Client: Here is the target, a bacterial protein of the RidA/YER057c/UK114 superfamily: MKNIAINSKKAPAASGGYSQATLIKDATKLLFISGQIPESADGYTPDGFEPQCRLVWANVIAQLEAAEMIVANLTKVTVFLSSREYADLNSAIRQEYLGESKPSLTVIITGIFDEKWLLEIEAVAAA

And here is the starting design, an 83-residue minibinder: GDESAEGLSERERRELEVERAIERAAIAMLRSYLRMLARAKEDGDDEEEIEYLMRMIRNLIKRHPRYEDILMRILDRFMRALQ

Here is the predicted structure of the unmutated complex.
């Protein structure tokens, strides 16, 4: 399997730990990760953006692990934020979890299904 | 039992479960880097990839100071097994 970053010079450059597109070649598995919410296995949502964000990433990683995949297998990440005020911290924590991986990325400010949830992340992985 | 004490204990248990989930994710990431490091050494000691993976491991531990002890123990055990 090959995971190829594509950043055409005919369009705006990427900034901050993502690629403008990701080309996947010769994958034998695709994993579609439903929007992970900031909720523990027993249904608890912590207060504050940072613990919620770290918990959502823990939930994403749990799905990857169940599929015998790792963070480097992520090809697309979509982040839904409840407020613009979280944009910088979201970017910092995301890059912490991604390391040097640069999947394709979308970040949108929007209402989230439950008003106590400050973010939600869906993703796609390939191996 | 005392309902107020049970309420605080339930909240504390839930907060601990959140912390455990975050800890498990950090451990999973470290283990993934360590497996990649083992492969890099088997494939002829690609020094460029090894340096990259060691940088990723160092950064992971630095960014998770709350879990430094468990992450360092796992790393130390792995490094001893390589010797």
């Amino acid at each position: 399997m090959k995971n190829i970053a594509i950043n055409s010079k005919k369009a705006p450059a990427a900034s901050g730990g993502y690629s403008q597109a990701t080309l996947i070649k010769d994958a034998t598995k695709l994993l579609f990760i439903s929007g992970q919410i900031p909720e523990s296995a027993d249904g608890y949502t912590p207060d504050g953006f940072e613990p919620q964000c770290r918990l959502v990433w823990a939930n994403v990683i749990a799905q990857l692990e169940a599929a015998e995949m790792i963070v480097a297998n992520l090809t697309k990440v979509t982040v839904f934020l409840s407020s613009r005020e979280y944009a910088d911290l979201n970017s910092a924590i995301r890059q912490e979890y991604l390391g040097e991986s640069k999947p394709s990325l979308t970040v949108i400010i929007t209402g989230i299904f439950d008003e106590k949830w400050l973010l939600e992340i869906e993703a796609v992985a390939a191996a | 039992g005392d309902e107020s004490a049970e309420g605080l204990s339930e909240r504390e248990r839930r907060e601990l479960e959140v912390e455990r989930a975050i800890e498990r994710a950090a451990i999973a990431m470290l283990r993934s880097y360590l497996r990649m490091l083992a492969r890099a050494k088997e494939d002829g000691d690609d020094e460029e990839e090894i340096e990259y993976l060691m940088r990723m491991i160092r950064n992971l531990i630095k960014r998770h100071p709350r879990y430094e002890d468990i992450l360092m123990r796992i790393l130390d055990r792995f490094m001893r097994a390589l010797q």

Where do they meet?

Consultant: The binder's first helix lies across the target's loop residues Tyr44 and Pro46 and helical residues Arg54, Leu55, Ala58, Ile61 and Tyr97. Its second helix meets the target's Glu96 and Glu100. Every structure and binding outcome here is a computed prediction, not a measurement.

Client: What does Y52F do? The binder's Tyr52, in the second helix, rests against the target's Glu100.

Consultant: Predicted affinity is about the same. Phe52 only grazes the target's Ala72, so the hydroxyl and the old contact seem dispensable.

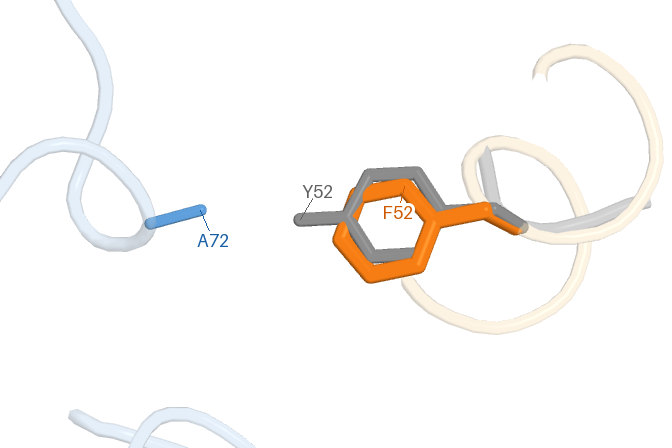
Y52F near the target's Ala72, with the old side chain gray, the new one orange and target residues blue. Each close-up shows one of several predicted models, with close polar atoms joined by dashes; some don't hold up in repeat predictions, and the text doesn't count them.

Client: And M56Y, one turn along? Met56 also leans on the target's Glu100.

Consultant: There is no real change in predicted affinity. Tyr56 hardly reaches Glu100, and new contacts elsewhere, including a hydrogen bond from the binder's Asn59 to that glutamate, bring no net gain.

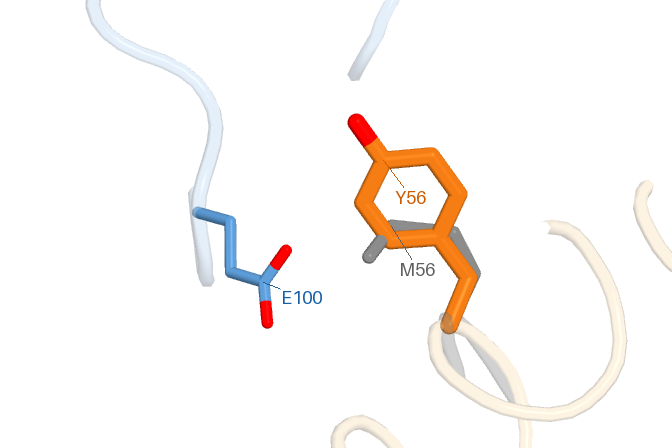
M56Y beside the target's Glu100.

Client: In the first helix, Ala25 sits against the target's Ala58 and Ile61. What about A25Y?

Consultant: Predicted affinity is much lower, and the variant has no reliable pose. The helices probably approach too closely here to admit an aromatic ring.

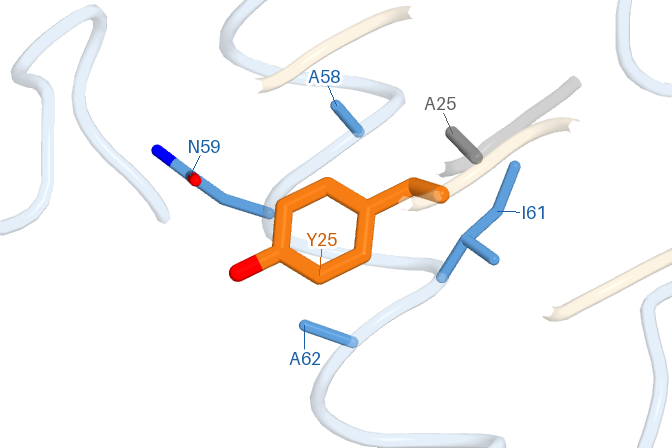
A25Y with the target's Ala58, Asn59, Ile61 and Ala62.

Client: How does I22L fare? Ile22, in the same helix, packs against the target's Arg54.

Consultant: It leaves predicted affinity essentially unchanged. Leu22 keeps the contact, so the position of the branch seems unimportant.

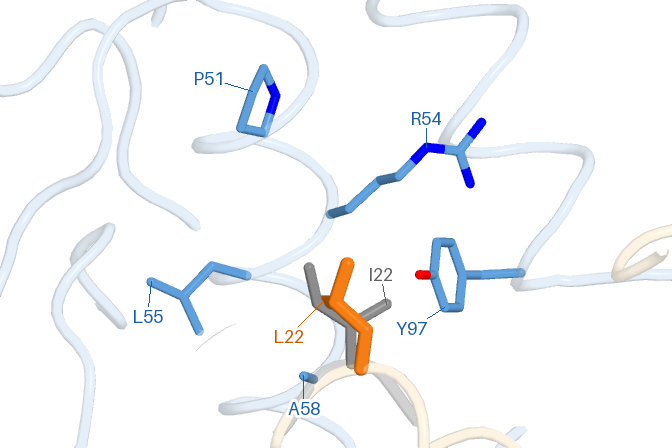
I22L among the target's Pro51, Arg54, Leu55, Ala58 and Tyr97.

Client: And I22V, shortening that same isoleucine on Arg54?

Consultant: Predicted affinity again holds level. Val22 still reaches the target's arginine, whose hydrocarbon stem apparently accepts any of these three aliphatic residues.

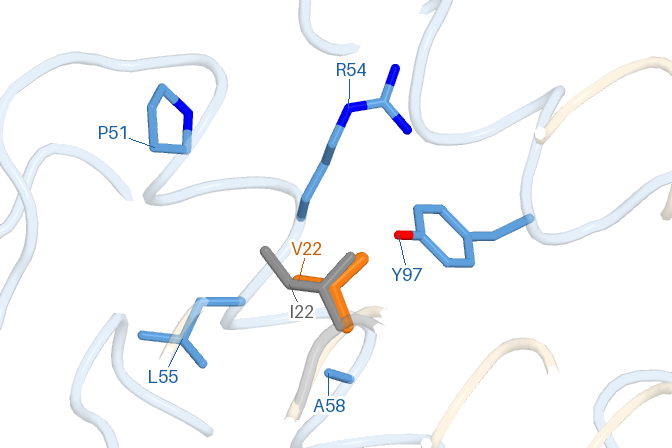
I22V among the target's Pro51, Arg54, Leu55, Ala58 and Tyr97.

Client: What about M56Q, replacing the methionine that lies on the target's Glu100?

Consultant: Predicted affinity is higher, and this variant becomes the running best. Gln56 donates a hydrogen bond to Glu100. A polar amide probably suits the surroundings of a carboxylate better than a greasy side chain does.

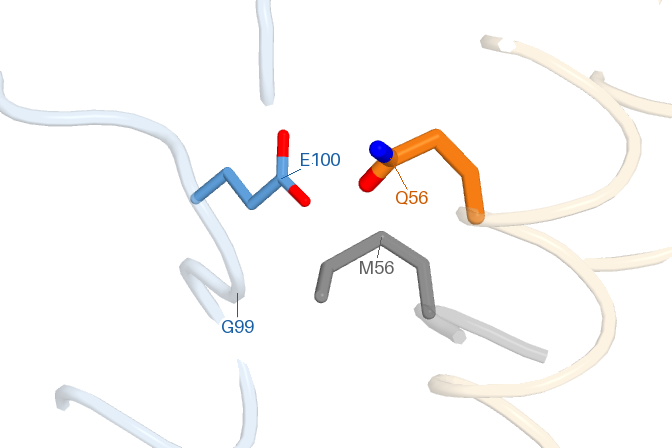
M56Q with the target's Gly99 and Glu100.

Client: On that background, what does H64F do? The binder's His64, in a loop, touches the target's Tyr97.

Consultant: It gives higher predicted affinity and joins M56Q in the running best. Phe64 packs against both Tyr97 and Glu96 of the target, and the binder's Glu15 gains a hydrogen bond to the target's Tyr44. The more hydrophobic ring likely makes a better neighbor for Tyr97.

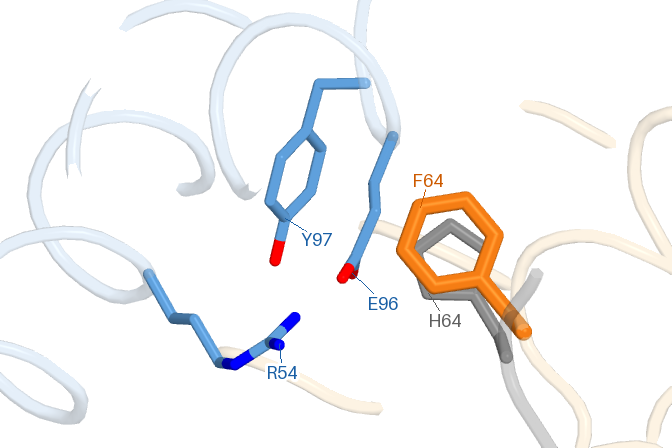
H64F with the target's Arg54, Glu96 and Tyr97.

Client: That Glu15, in the first helix, packs on and hydrogen-bonds to Tyr44, but lies near the target's like-charged Asp47. What about E15D?

Consultant: Predicted affinity stays about where it is. Asp15 makes no lasting contact, and the binder also loses its Asn59 bond to Glu100 and its Phe64 contact with Glu96. Less repulsion might offset these losses, but the contacts don't settle it.

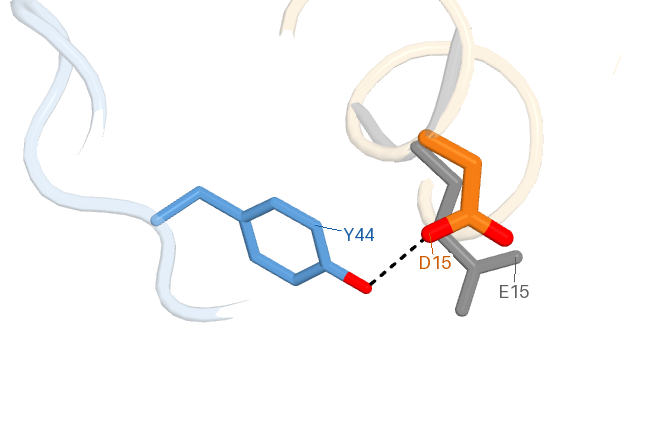
E15D beside the target's Tyr44.

Client: And R11K? Arg11, early in the first helix, forms a salt bridge with the target's Asp47.

Consultant: The substitution is neutral for predicted affinity. Lys11 keeps the positive charge and makes the same bridge.

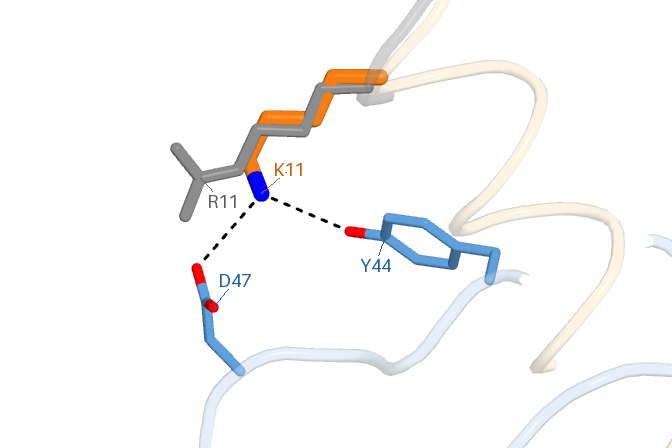
R11K with the target's Tyr44 and Asp47.

Client: What happens with Q56N, given Gln56's hydrogen bond to the target's Glu100?

Consultant: Predicted affinity barely moves, so Gln56 stays. The shorter Asn56 has no steady partner on the target. This suggests that glutamine's advantage over methionine owes more to being a modest-sized polar residue than to that particular bond.

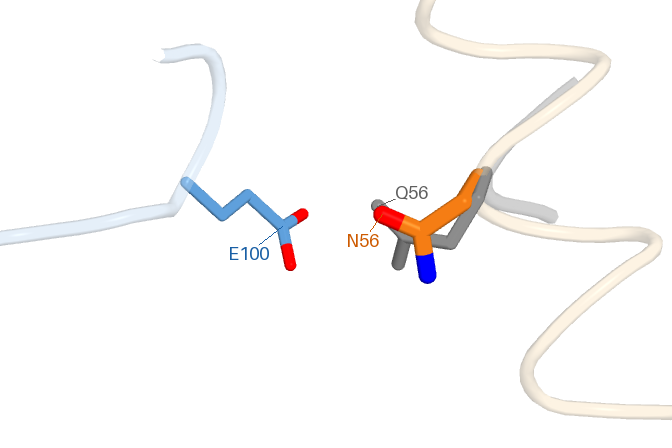
Q56N beside the target's Glu100.

Client: The binder's Glu17, in the first helix, is close to another acid, the target's Asp42. How does E17R do?

Consultant: It comes out level with the running best in predicted affinity. Arg17 does turn the repulsion into a salt bridge with Asp42, but such pairs at an interface's edge may earn little because water competes for both charges.

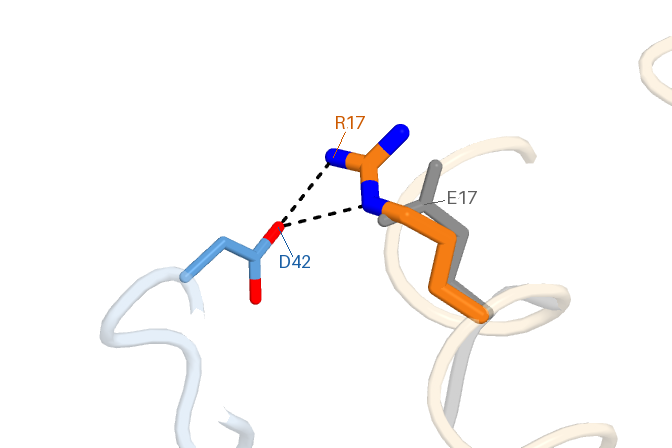
E17R beside the target's Asp42.

Client: What about M29F? Met29, further along that helix, nestles against the target's Ile61 and Tyr97.

Consultant: Predicted affinity is far lower. Phe29 trades both partners for the target's Val71, while the binder's Glu15 loses its bond to Tyr44 and Phe64 its contact with Glu96. A rigid ring probably cannot follow the space that flexible methionine fills.

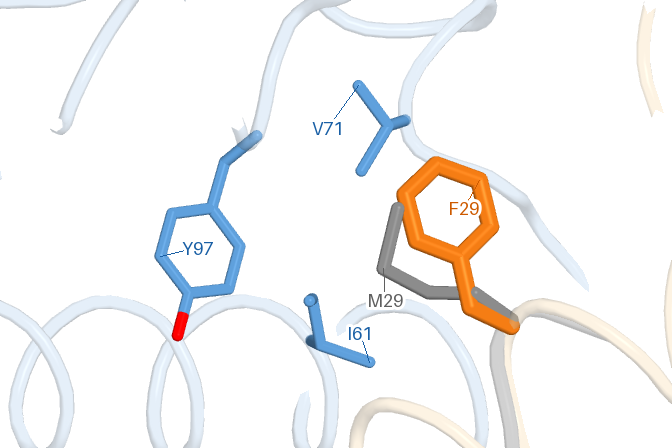
M29F with the target's Ile61, Val71 and Tyr97.

Client: And A28H next door? Ala28 only brushes the target's Ile61 and Glu65.

Consultant: This variant has lower predicted affinity. His28 packs more fully against both, but the binder's Asn59 loses its bond to Glu100. The added bulk may nudge the binder out of position, so more contact need not mean a better fit.

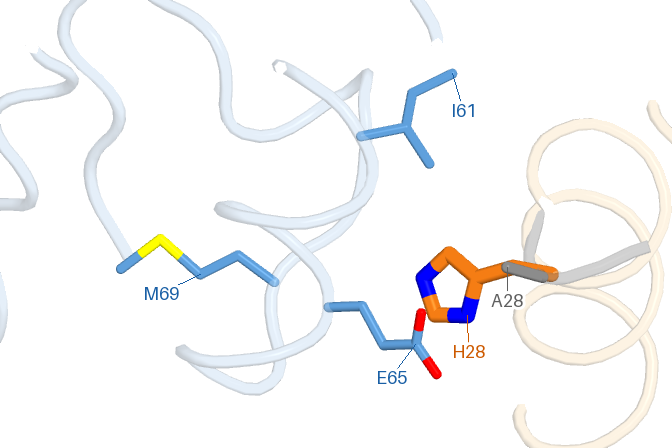
A28H with the target's Ile61, Glu65 and Met69.

Client: What does R11Y do to the arginine that pairs with the target's Asp47?

Consultant: Predicted affinity is practically unaltered. Tyr11 just skims the target's Tyr44 and Asp47, and the binder's Glu15 stops packing on Tyr44. The salt bridge appears to be optional.

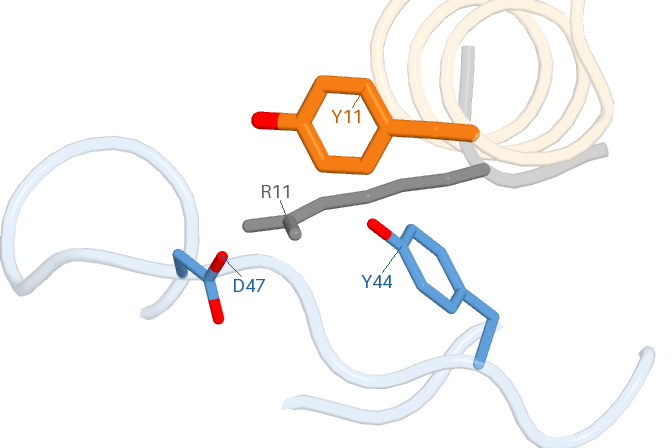
R11Y with the target's Tyr44 and Asp47.

Client: How about S32G? Ser32, in the first helix, lightly touches the target's Met69 and Ile70.

Consultant: Predicted affinity is higher, so the running best takes on S32G too. Gly32 retains only a faint contact with Ile70, which doesn't explain the gain. Glycine usually costs helix stability, but removing the side chain may let this helix settle closer to the target's loop.

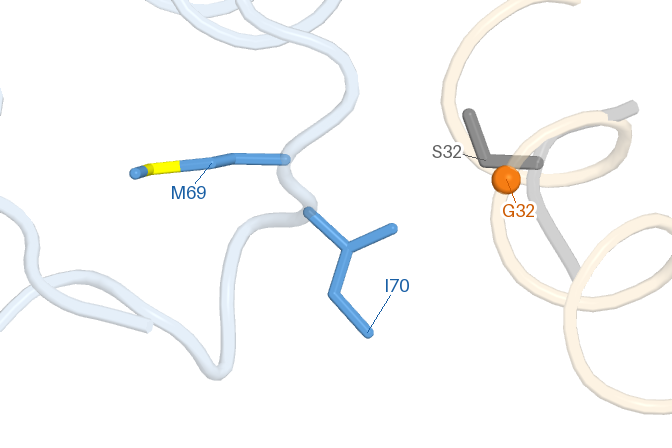
S32G with the target's Met69 and Ile70.

Client: And M29N? In this running best, Met29 lies against the target's Ile61, Val71 and Tyr97.

Consultant: The result is much lower predicted affinity. Asn29 scarcely touches the target's Ile61, Ile70 and Val71, and leaves Tyr97 altogether. A short polar residue likely leaves this hydrophobic patch unfilled. Taken with phenylalanine, that points to a need for both shape and nonpolar character.

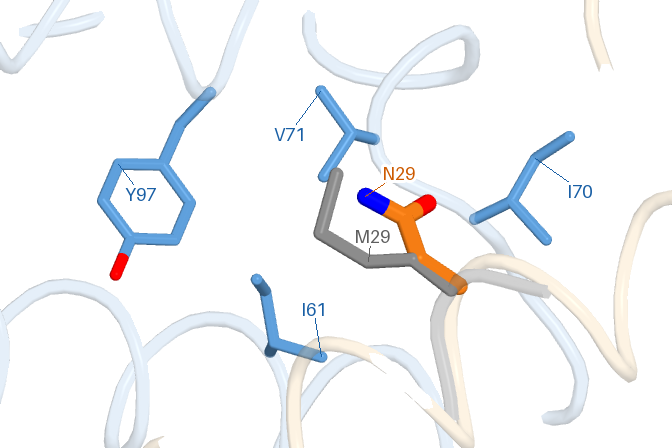
M29N with the target's Ile61, Ile70, Val71 and Tyr97.

Client: Which design is best overall?

Consultant: The one carrying M56Q, H64F and S32G, with a confidently modeled interface and far higher predicted affinity than the start: GDESAEGLSERERRELEVERAIERAAIAMLRGYLRMLARAKEDGDDEEEIEYLMRQIRNLIKRFPRYEDILMRILDRFMRALQ

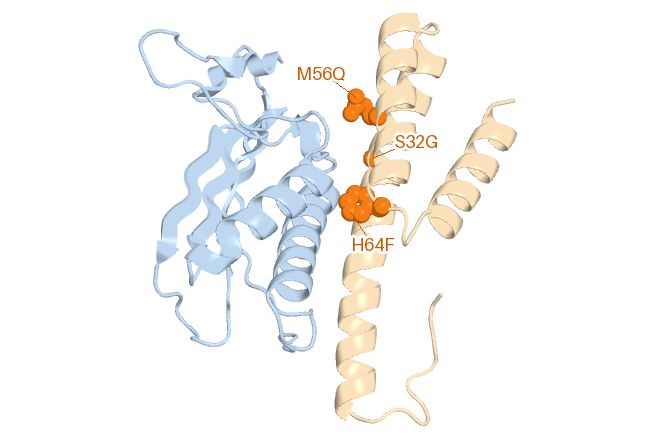
The whole final complex, with the target pale blue, the binder pale orange and side chains that differ from the start as orange spheres.

Client: So what does this target want from a binder?

Consultant: The predictions favor a first helix that fits closely around the target's Ile61. On the binder, that means a long, flexible, nonpolar Met29 against Ile61, Val71 and Tyr97, with small residues around it: alanine at 25 and 28, glycine at 32. Position 22 accepts isoleucine, leucine or valine against the target's Arg54.

They also favor a hydrophobic ring at binder position 64, beside the target's Tyr97, and an amide at 56, near its Glu100. The binder's Arg14 and Val18 on Tyr44, Tyr33 and Met36 on Ile70, Arg55 on Glu100 and Arg63 on Glu96 complete the modeled interface, though none is tested by substitution.

Salt bridges to the target's Asp42 and Asp47 bring little predicted benefit. The things to avoid are bulky rings at binder positions 25 and 28, and either a rigid aromatic or a short polar residue at 29.